# An antibody against a YkuD domain surface

The surface this antibody covers runs from a helix, across several strands, to an adjoining loop, and it mixes charged side chains with nonpolar ones. It belongs to a YkuD domain-containing protein from Streptomycetaceae. All structures and binding outcomes here are computed predictions, not measurements.

Target sequence: MTAASEKSTGCRNLVATAAVKTAVTRAYTSHNSLFRHIKPRPGQFLYGQCGDTRYAATAFELTPGATHQEQVGIQDDGSARKYFILRNGQPWAYSHSAAPFSGGCVGIPKELSRLWDNCPSE

Starting antibody Fv: VH: QVQLVQSGAEVKKPGASVKVSCKASGYTSKNAFYNWMRQAPGQGLEWMGWISVRSGSTTYADKFQGRVTFTLDTSISTAYMELSRLRSDDTAVYYCARNQSPEIGILEYWGQGTLVTVSS VL: DVVMTQSPLSLPVTLGQPASISCRSSQSVQSPLGVNFLHWYLQKPGQSPQLLIYLASNRFSGVPDRFSGSGSGTDFTLKISRVEAEDVGVYYCMQSIQGRMTFGQGTKLEIK

Folding the sequences together gives this model.
């Protein structure tokens, strides 16, 4: 039996639904209007929750219909992991991108970074 | 562990161009950025832009757009900065710096600097 | 265009005394995840700049613990608890929040 305070102080790894992936993608395309034809790379969507706050991280890949500008832009952007936050009562927000080989999942709670086990150090 | 060695000092006339090299040795990664800065005599540091080692994509500070070009020769682990249409107020020490940490602005490795003097 | 403003620009300090340098940005350099993209560099006389503090408060490897960074959003501080002779030089803050960097004007620290 878990106490309610454990959910508010602990972190959980989560499996993203299609709805979550779509909402996160929309947060990024709203920030970077170059990209209209992208989706999270399969197998690279990280998702979790600590207390009432949710976190996501993903790299993106092109979908059919991508323009030449998108094909050029994705060469750097597509290798960079993007970080997202969902605060209680707010929409998903894009936070920042890491450098292409980023380590440590900067800004993600350490407990969740360990659960994701996909935050290489330098 | 990573060392950045820049090319030697240059003396140029107004209107000329200069090309400064920055060679990396030790462990180098394709997933880093070379940043270029300059420092005029008695002045502070000024960021000029960066180039992605992986893609060759560049970003230039607005002040230098149209006059500066960054390039790479990955076969010899060397980055280049070329500044054209030189003026006397381009006299400065030019630095390259390279990140290794996940954030581009965490400049862990710096070259020794290259003095470029622009005079008649 | 994020403008970084340091104060003071000149900081004479008695050896062994504390020092404090302020850095203010014209816009927030804090991301929605709460990461402050603000860094501190020291340029000792005749040398290239060197990293001291990254992401507002993290000491870089080999930096003495008498150096500390603090602040968030638009207001940041570098503190030296006890100034030593080797701390002489020019201190720069620098922001990197959107992959475009700007430096403060620099604070020259010297022993009086």
């Amino acid at each position: 039996m878990t106490a309610a305070s454990e959910k508010s102080t602990g972190c959980r790894n989560l499996v993203a639904t299609a709805a979550v992936k779509t909402a996160v993608t929309r947060a990024y395309t709203s920030h970077n209007s170059l990209f209209r034809h992208i989706k999270p790379r399969p197998g690279q969507f990280l998702y979790g929750q600590c207390g009432d706050t949710r976190y996501a991280a993903t790299a993106f890949e092109l979908t059919p219909g991508a323009t030449h500008q998108e094909q050029v832009g994705i060469q750097d952007d597509g290798s960079a992991r993007k970080y997202f936050i969902l605060r209680n009562g707010q929409p998903w927000a894009y936070s920042h991108s890491a450098a292409p080989f980023s380590g440590g999942c900067v800004g993600i709670p350490k407990e969740l970074s360990r659960l994701w086990d996909n935050c290489p150090s330098e | 562990q990573v060392q950045l060695v820049q090319s030697g000092a240059e003396v140029k006339k107004p209107g000329a161009s200069v090309k400064v090299s920055c060679k990396a040795s030790g462990y180098t990664s394709k997933n880093a950025f070379y940043n270029w800065m300059r420092q005029a005599p008695g002045q502070g540091l000024e960021w000029m832009g960066w180039i992605s080692v992986r893609s060759g994509s560049t970003t230039y500070a607005d002040k230098f757009q149209g006059r500066v070009t960054f390039t790479l020769d990955t076969s010899i682990s060397t980055a280049y900065m070329e500044l054209s249409r030189l003026r006397s107020d381009d006299t400065a020490v030019y630095y390259c710096a390279r990140n290794q940490s996940p954030e581009i602005g965490i400049l862990e490795y710096w070259g020794q600097g290259t003095l470029v003097t622009v005079s008649s | 265009d994020v403008v970084m403003t340091q104060s003071p620009l000149s900081l004479p300090v008695t050896l062994g005394q504390p020092a404090s340098i302020s850095c203010r940005s014209s816009q927030s350099v804090q991301s929605p995840l709460g990461v402050n993209f603000l860094h501190w560099y020291l340029q000792k006389p005749g040398q290239s700049p060197q990293l001291l503090i990254y992401l507002a408060s993290n000491r870089f490897s080999g930096v003495p613990d008498r150096f500390s960074g603090s602040g968030s959003g638009t207001d940041f501080t570098l503190k030296i608890s006890r100034v030593e002779a080797e701390d002489v030089g020019v201190y720069y803050c620098m922001q990197s929040i959107q992959g475009r960097m700007t430096f403060g004007q620099g604070t020259k620290l010297e022993i009086k």

Residues are numbered sequentially along each chain, not by an antibody scheme. Each step mutates the baseline, the best design so far.

## CDR-H2 and the light-chain loops

Step 1 combines heavy-chain R54Y and S55N with light-chain V35L. R54 has no stable contact, S55 hydrogen-bonds to target D76, and V35 rests against target V106. The predicted binding verdict is much worse, so the baseline stays. The variant cannot be placed reliably, leaving the cause unclear.

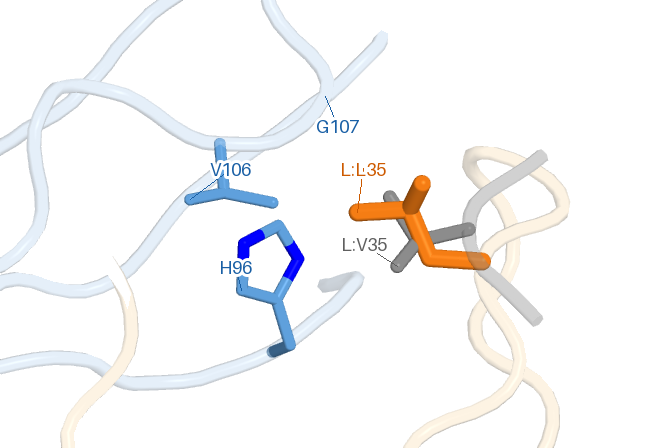
Light-chain V35L is shown with the old side chain gray, the new one orange, and target H96, V106 and G107 blue. Each close-up shows one of several predicted models, with close polar atoms joined by dashes; the text follows the consensus of the predictions, so the two can differ.

Step 2 makes light-chain P32Y and L33F. P32 touches target S95, and its backbone bonds to target R87. L33 nestles among target Y55, Y83, I85, S95, H96, G107 and I108, with a backbone hydrogen bond to S95. So mutated, the antibody is predicted to bind far less readily, and both mutations are dropped. No dependable pose emerges, though two aromatic rings may crowd this site.

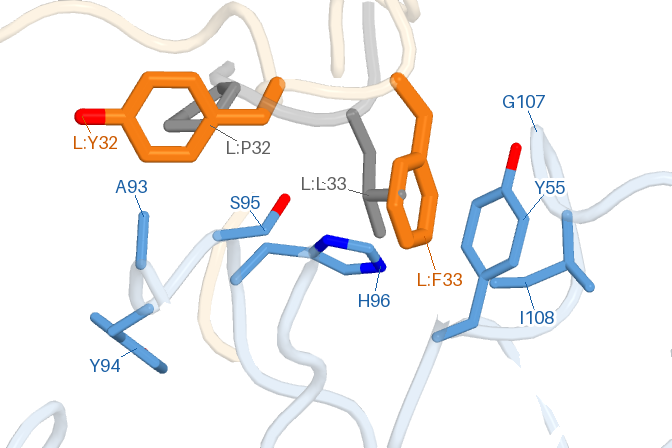
Light-chain P32Y and L33F appear near target Y55, S95, H96 and I108.

Step 3 introduces heavy-chain N99S with light-chain G34E and N58Y, all at positions without stable contacts. Predicted affinity stands above the baseline's, and all three carry forward. E34 forms a salt bridge with target R87, Y58 grazes target V106, and S99 gains no lasting partner. The pose shifts: heavy-chain N31 leaves target P100 and F101, and heavy-chain P102 loses its backbone bond to target A99. The new charge pair plausibly helps, but its effect is not isolated.

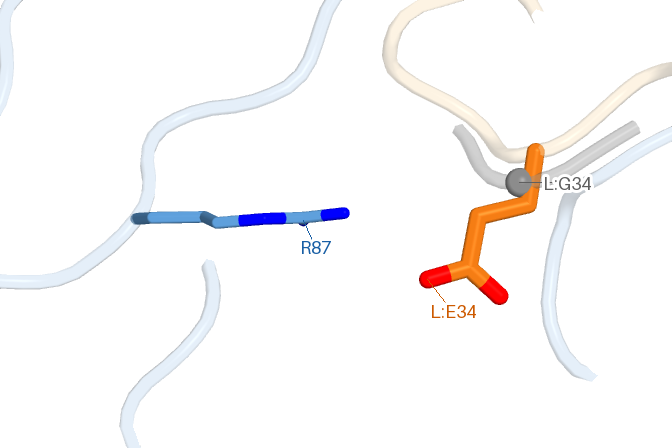
Light-chain G34E is shown with target R87.

## The heavy-chain loops and the CDR-L1 pocket

Step 4 makes heavy-chain E103Y, replacing a glutamate that hydrogen-bonds to target Y94 and S97. The computed verdict is worse binding, so glutamate stays. Tyrosine lies along target S97, A98 and A99 and bonds to the S97 backbone, but loses Y94. This polar site seems to suit a carboxylate better than a ring.

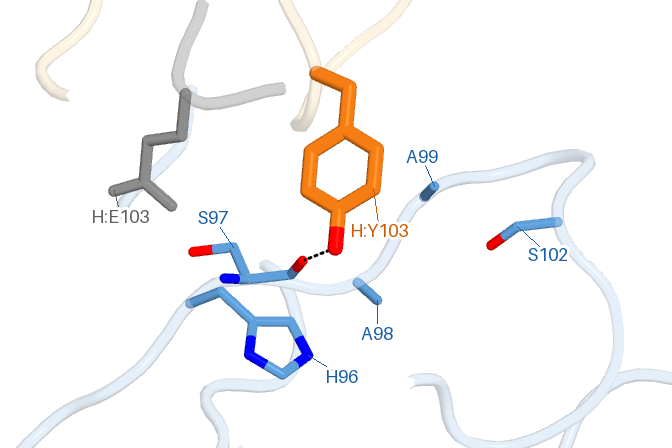
Heavy-chain E103Y appears near target S97, A98 and A99, with the old binder laid onto the new pose.

Step 5 pairs heavy-chain R54N with light-chain L33E. R54 now leans on target Q75, while L33 occupies its largely nonpolar pocket. With these mutations, the antibody is expected to bind far less readily, and neither is kept. The pose is uncertain, but burying a charge in that pocket would probably be costly.

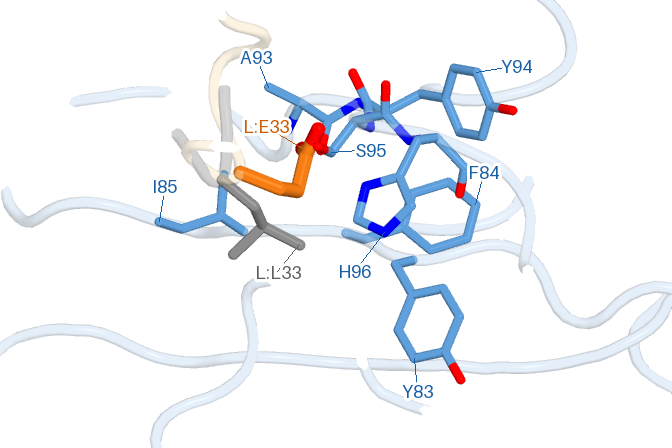
Light-chain L33E is laid onto the earlier pose near target Y83, I85 and S95.

Step 6 makes heavy-chain Y34I, at a CDR-H1 position with no persistent target contact. Modelled affinity rises above the baseline's, and the mutation is kept. Isoleucine makes no stable contact either, so the contacts do not explain the gain.

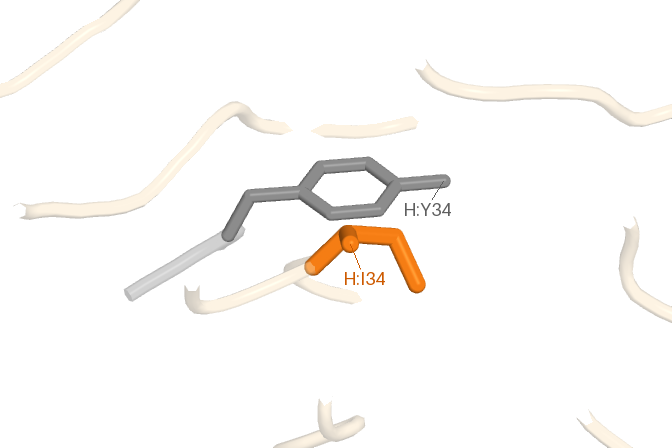
Heavy-chain Y34I is shown with no target residue close enough to draw.

## Around the target's acidic pair

Step 7 makes heavy-chain P102K and E108D in CDR-H3. P102 currently lacks a stable partner, and E108 only brushes target F101. The predicted verdict is improved binding, and both join the baseline. K102 lies against target D76 and D77, with a backbone bond to D77, while D108 settles against target F101. Heavy-chain S101 and the E103 backbone also bond to D77, and E103 gains a salt bridge with target K82.

Lysine suits an acidic neighbourhood, and replacing proline frees a backbone NH and may let the loop rearrange. The shorter side chain of D108 could contribute too.

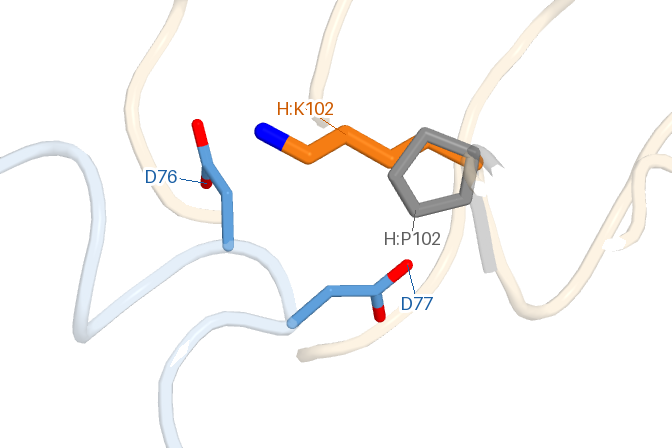
Heavy-chain P102K is shown with target D76 and D77.

Step 8 combines heavy-chain E103K with light-chain F60Y. E103 engages target D77, K82, Y94 and S97, and F60 rests on target F101. The antibody is now predicted to bind less readily, so the baseline holds. K103 only skims D77 and S97, Y60 loses steady contact, and heavy-chain S101 and K102 lose their bonds to D77. Reversing the charge beside target K82 is a likely cause, although F60Y may share the blame.

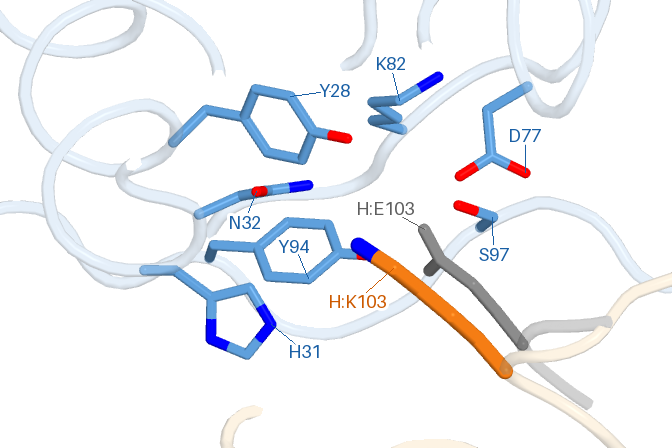
Heavy-chain E103K appears among target D77, K82, Y94 and S97.

Step 9 makes heavy-chain S55M and light-chain S31N, replacing serines that hydrogen-bond to target D76 and S95, respectively. Predicted affinity falls far below the baseline's, and both serines stay. N31 still bonds to S95, but M55 trades D76 for contact with target L34. Heavy-chain S57, S101 and K102 also lose bonds to the acidic pair. Methionine cannot donate serine's hydrogen bond, which may unsettle this network.

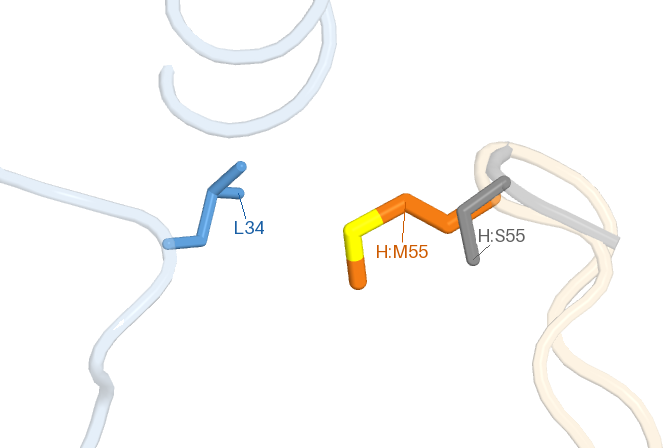
Heavy-chain S55M appears near target L34, with the old binder laid onto the new pose.

Step 10 makes heavy-chain R54A and S55N, where the old residues touch target Q75 and bond to target D76, respectively. The computed binding verdict is about steady, and the baseline is unchanged. A54 touches D76, while N55 keeps the D76 bond and adds one to the backbone of target V72. Heavy-chain K102 gains a salt bridge with D76 as E103 loses its own with target K82. Gains and losses may cancel. The result suggests that S55N alone does not account for step 1.

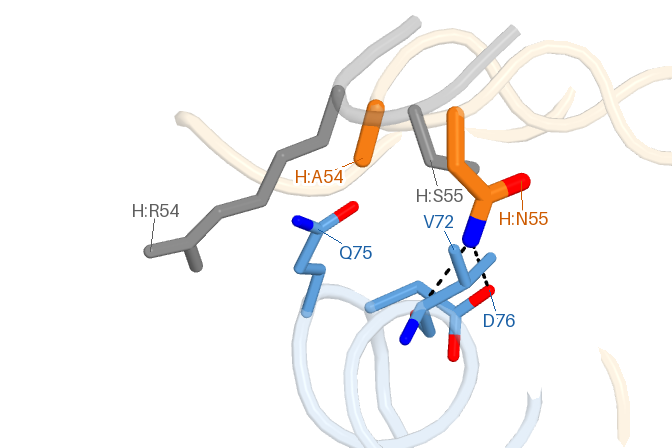
Heavy-chain R54A and S55N are shown with target V72, Q75 and D76.

## The pocket and its neighbouring strand

Step 11 combines heavy-chain F33Y and R54Q with light-chain L33F. Heavy-chain F33 lies against target D76 and D77, R54 touches target Q75, and light-chain L33 fills the pocket. This variant is predicted to bind far less readily and is set aside. Heavy-chain Y33 only grazes D76, Q54 retains Q75, and E103 loses its bridge to target K82. The light-chain phenylalanine keeps the pocket contacts and adds target F84. Its bulk may disturb the fit elsewhere, but F33Y could do so too.

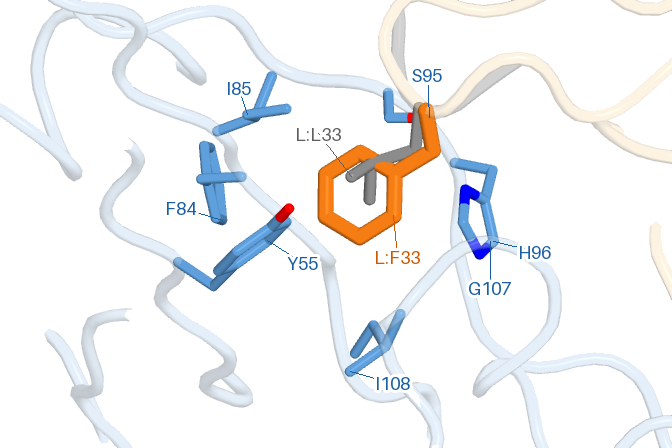
Light-chain L33F appears among target Y55, F84, I85, H96 and I108.

Step 12 pairs heavy-chain E103Y with light-chain L33S, changing both the partner of target K82 and the pocket leucine. Expected affinity stands below the baseline's, so neither carries forward. Y103 hydrogen-bonds to target Y28 and D77 but offers no salt bridge. S33 bonds to target S95 and touches G107, yet leaves most of the pocket untouched. The new hydrogen bonds apparently cannot repay the lost packing and charge pairing.

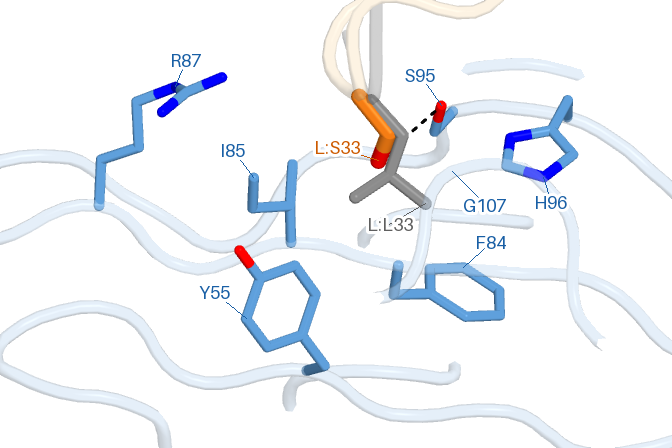
Light-chain L33S appears near target Y55, I85, S95 and G107.

Step 13 makes heavy-chain I104T and light-chain S31G. I104 rests on target A99, and S31 touches and hydrogen-bonds to target S95. The predicted verdict is much worse binding, and both are discarded. T104 only brushes target S97 and A99, G31 has no stable contact, and heavy-chain E103 loses its bridge to target K82. Either smaller residue may leave its loop less well supported.

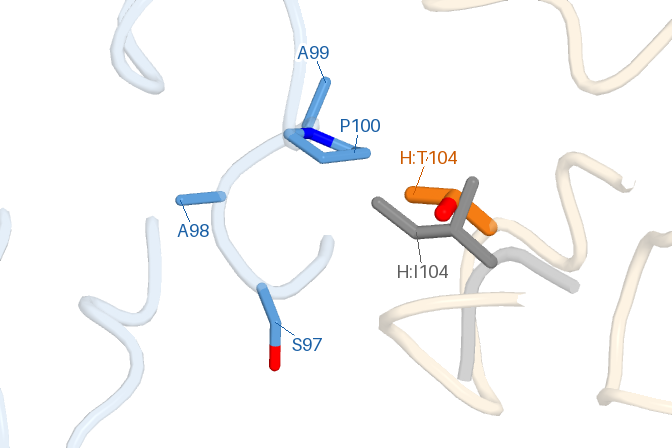
Heavy-chain I104T is shown with target S97, A98, A99 and P100.

## CDR-H3 and CDR-L2

Step 14 combines heavy-chain K102P with light-chain Y58K. K102 contacts target D76 and D77, while Y58 lightly touches target V106. With this pair, the antibody is modelled to bind less readily, so the baseline remains. K58 meets target S102, but P102 scarcely reaches D77, and heavy-chain S101 and E103 lose their D77 bonds. Proline probably disfavours the loop shape supporting them.

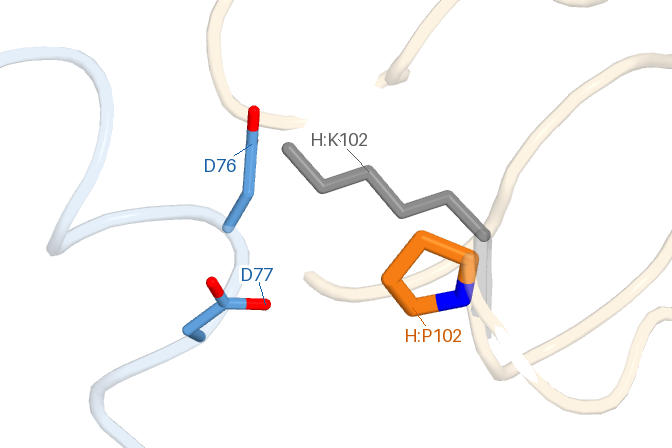
Heavy-chain K102P is shown with target D76 and D77.

Step 15 pairs heavy-chain K102P with light-chain N58 restored by Y58N, starting from the same contacts with target D76, D77 and V106. Predicted affinity stands below the baseline's, and neither reversal is kept. Neither new residue holds a stable contact, and the neighbouring bonds to target D77 and K82 disappear. Similar losses with two different residues at light-chain position 58 point toward proline, though both variants also remove Y58.

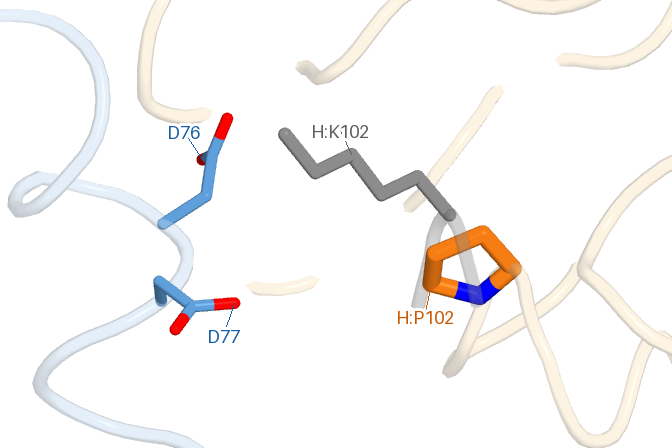
Target D76 and D77 are drawn beside heavy-chain K102P.

## The whole interface

The best design is the baseline from step 7, predicted to bind far better than the start. It carries heavy-chain Y34I, N99S, P102K and E108D, with light-chain G34E and N58Y.

Final sequence: VH: QVQLVQSGAEVKKPGASVKVSCKASGYTSKNAFINWMRQAPGQGLEWMGWISVRSGSTTYADKFQGRVTFTLDTSISTAYMELSRLRSDDTAVYYCARSQSKEIGILDYWGQGTLVTVSS VL: DVVMTQSPLSLPVTLGQPASISCRSSQSVQSPLEVNFLHWYLQKPGQSPQLLIYLASYRFSGVPDRFSGSGSGTDFTLKISRVEAEDVGVYYCMQSIQGRMTFGQGTKLEIK

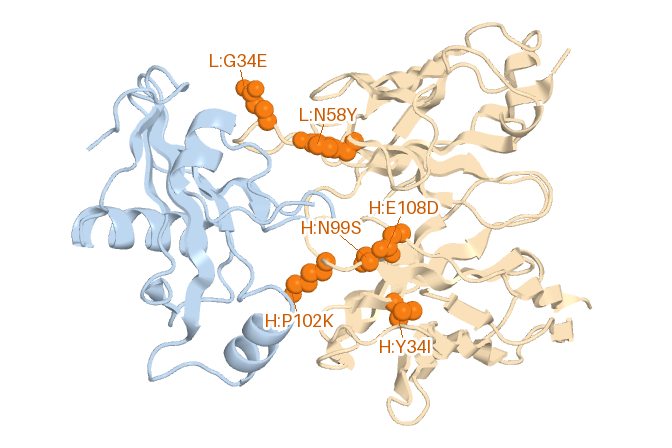
The final complex shows the target in pale blue and the binder in pale orange, with side chains that differ from the start as orange spheres.

On the light chain, the predictions favor a medium-sized nonpolar side chain, L33, in the pocket around target Y55, Y83, I85 and I108. Beside it, they favor a small hydrogen-bonding S31 against target S95 and an acidic E34 facing target R87.

On the heavy chain, they favor compact hydrogen-bond donors around target D76: serines 52, 55 and 57, with asparagine apparently tolerated at 55. The preferred CDR-H3 places K102 by the target's acidic pair, E103 by target K82, I104 on target A99 and D108 against target F101. In CDR-H1, F33 covers the acidic pair, and I34 is favored despite lacking steady contact.

The predictions disfavor variants with aromatic, charged or small polar replacements for light-chain L33, or glycine at light-chain 31. They also disfavor those with heavy-chain methionine at 55, proline at 102, tyrosine or lysine at 103, or threonine at 104. Only heavy-chain Y34I and E103Y are tested alone, so the other preferences remain inferences from contacts and combined mutations.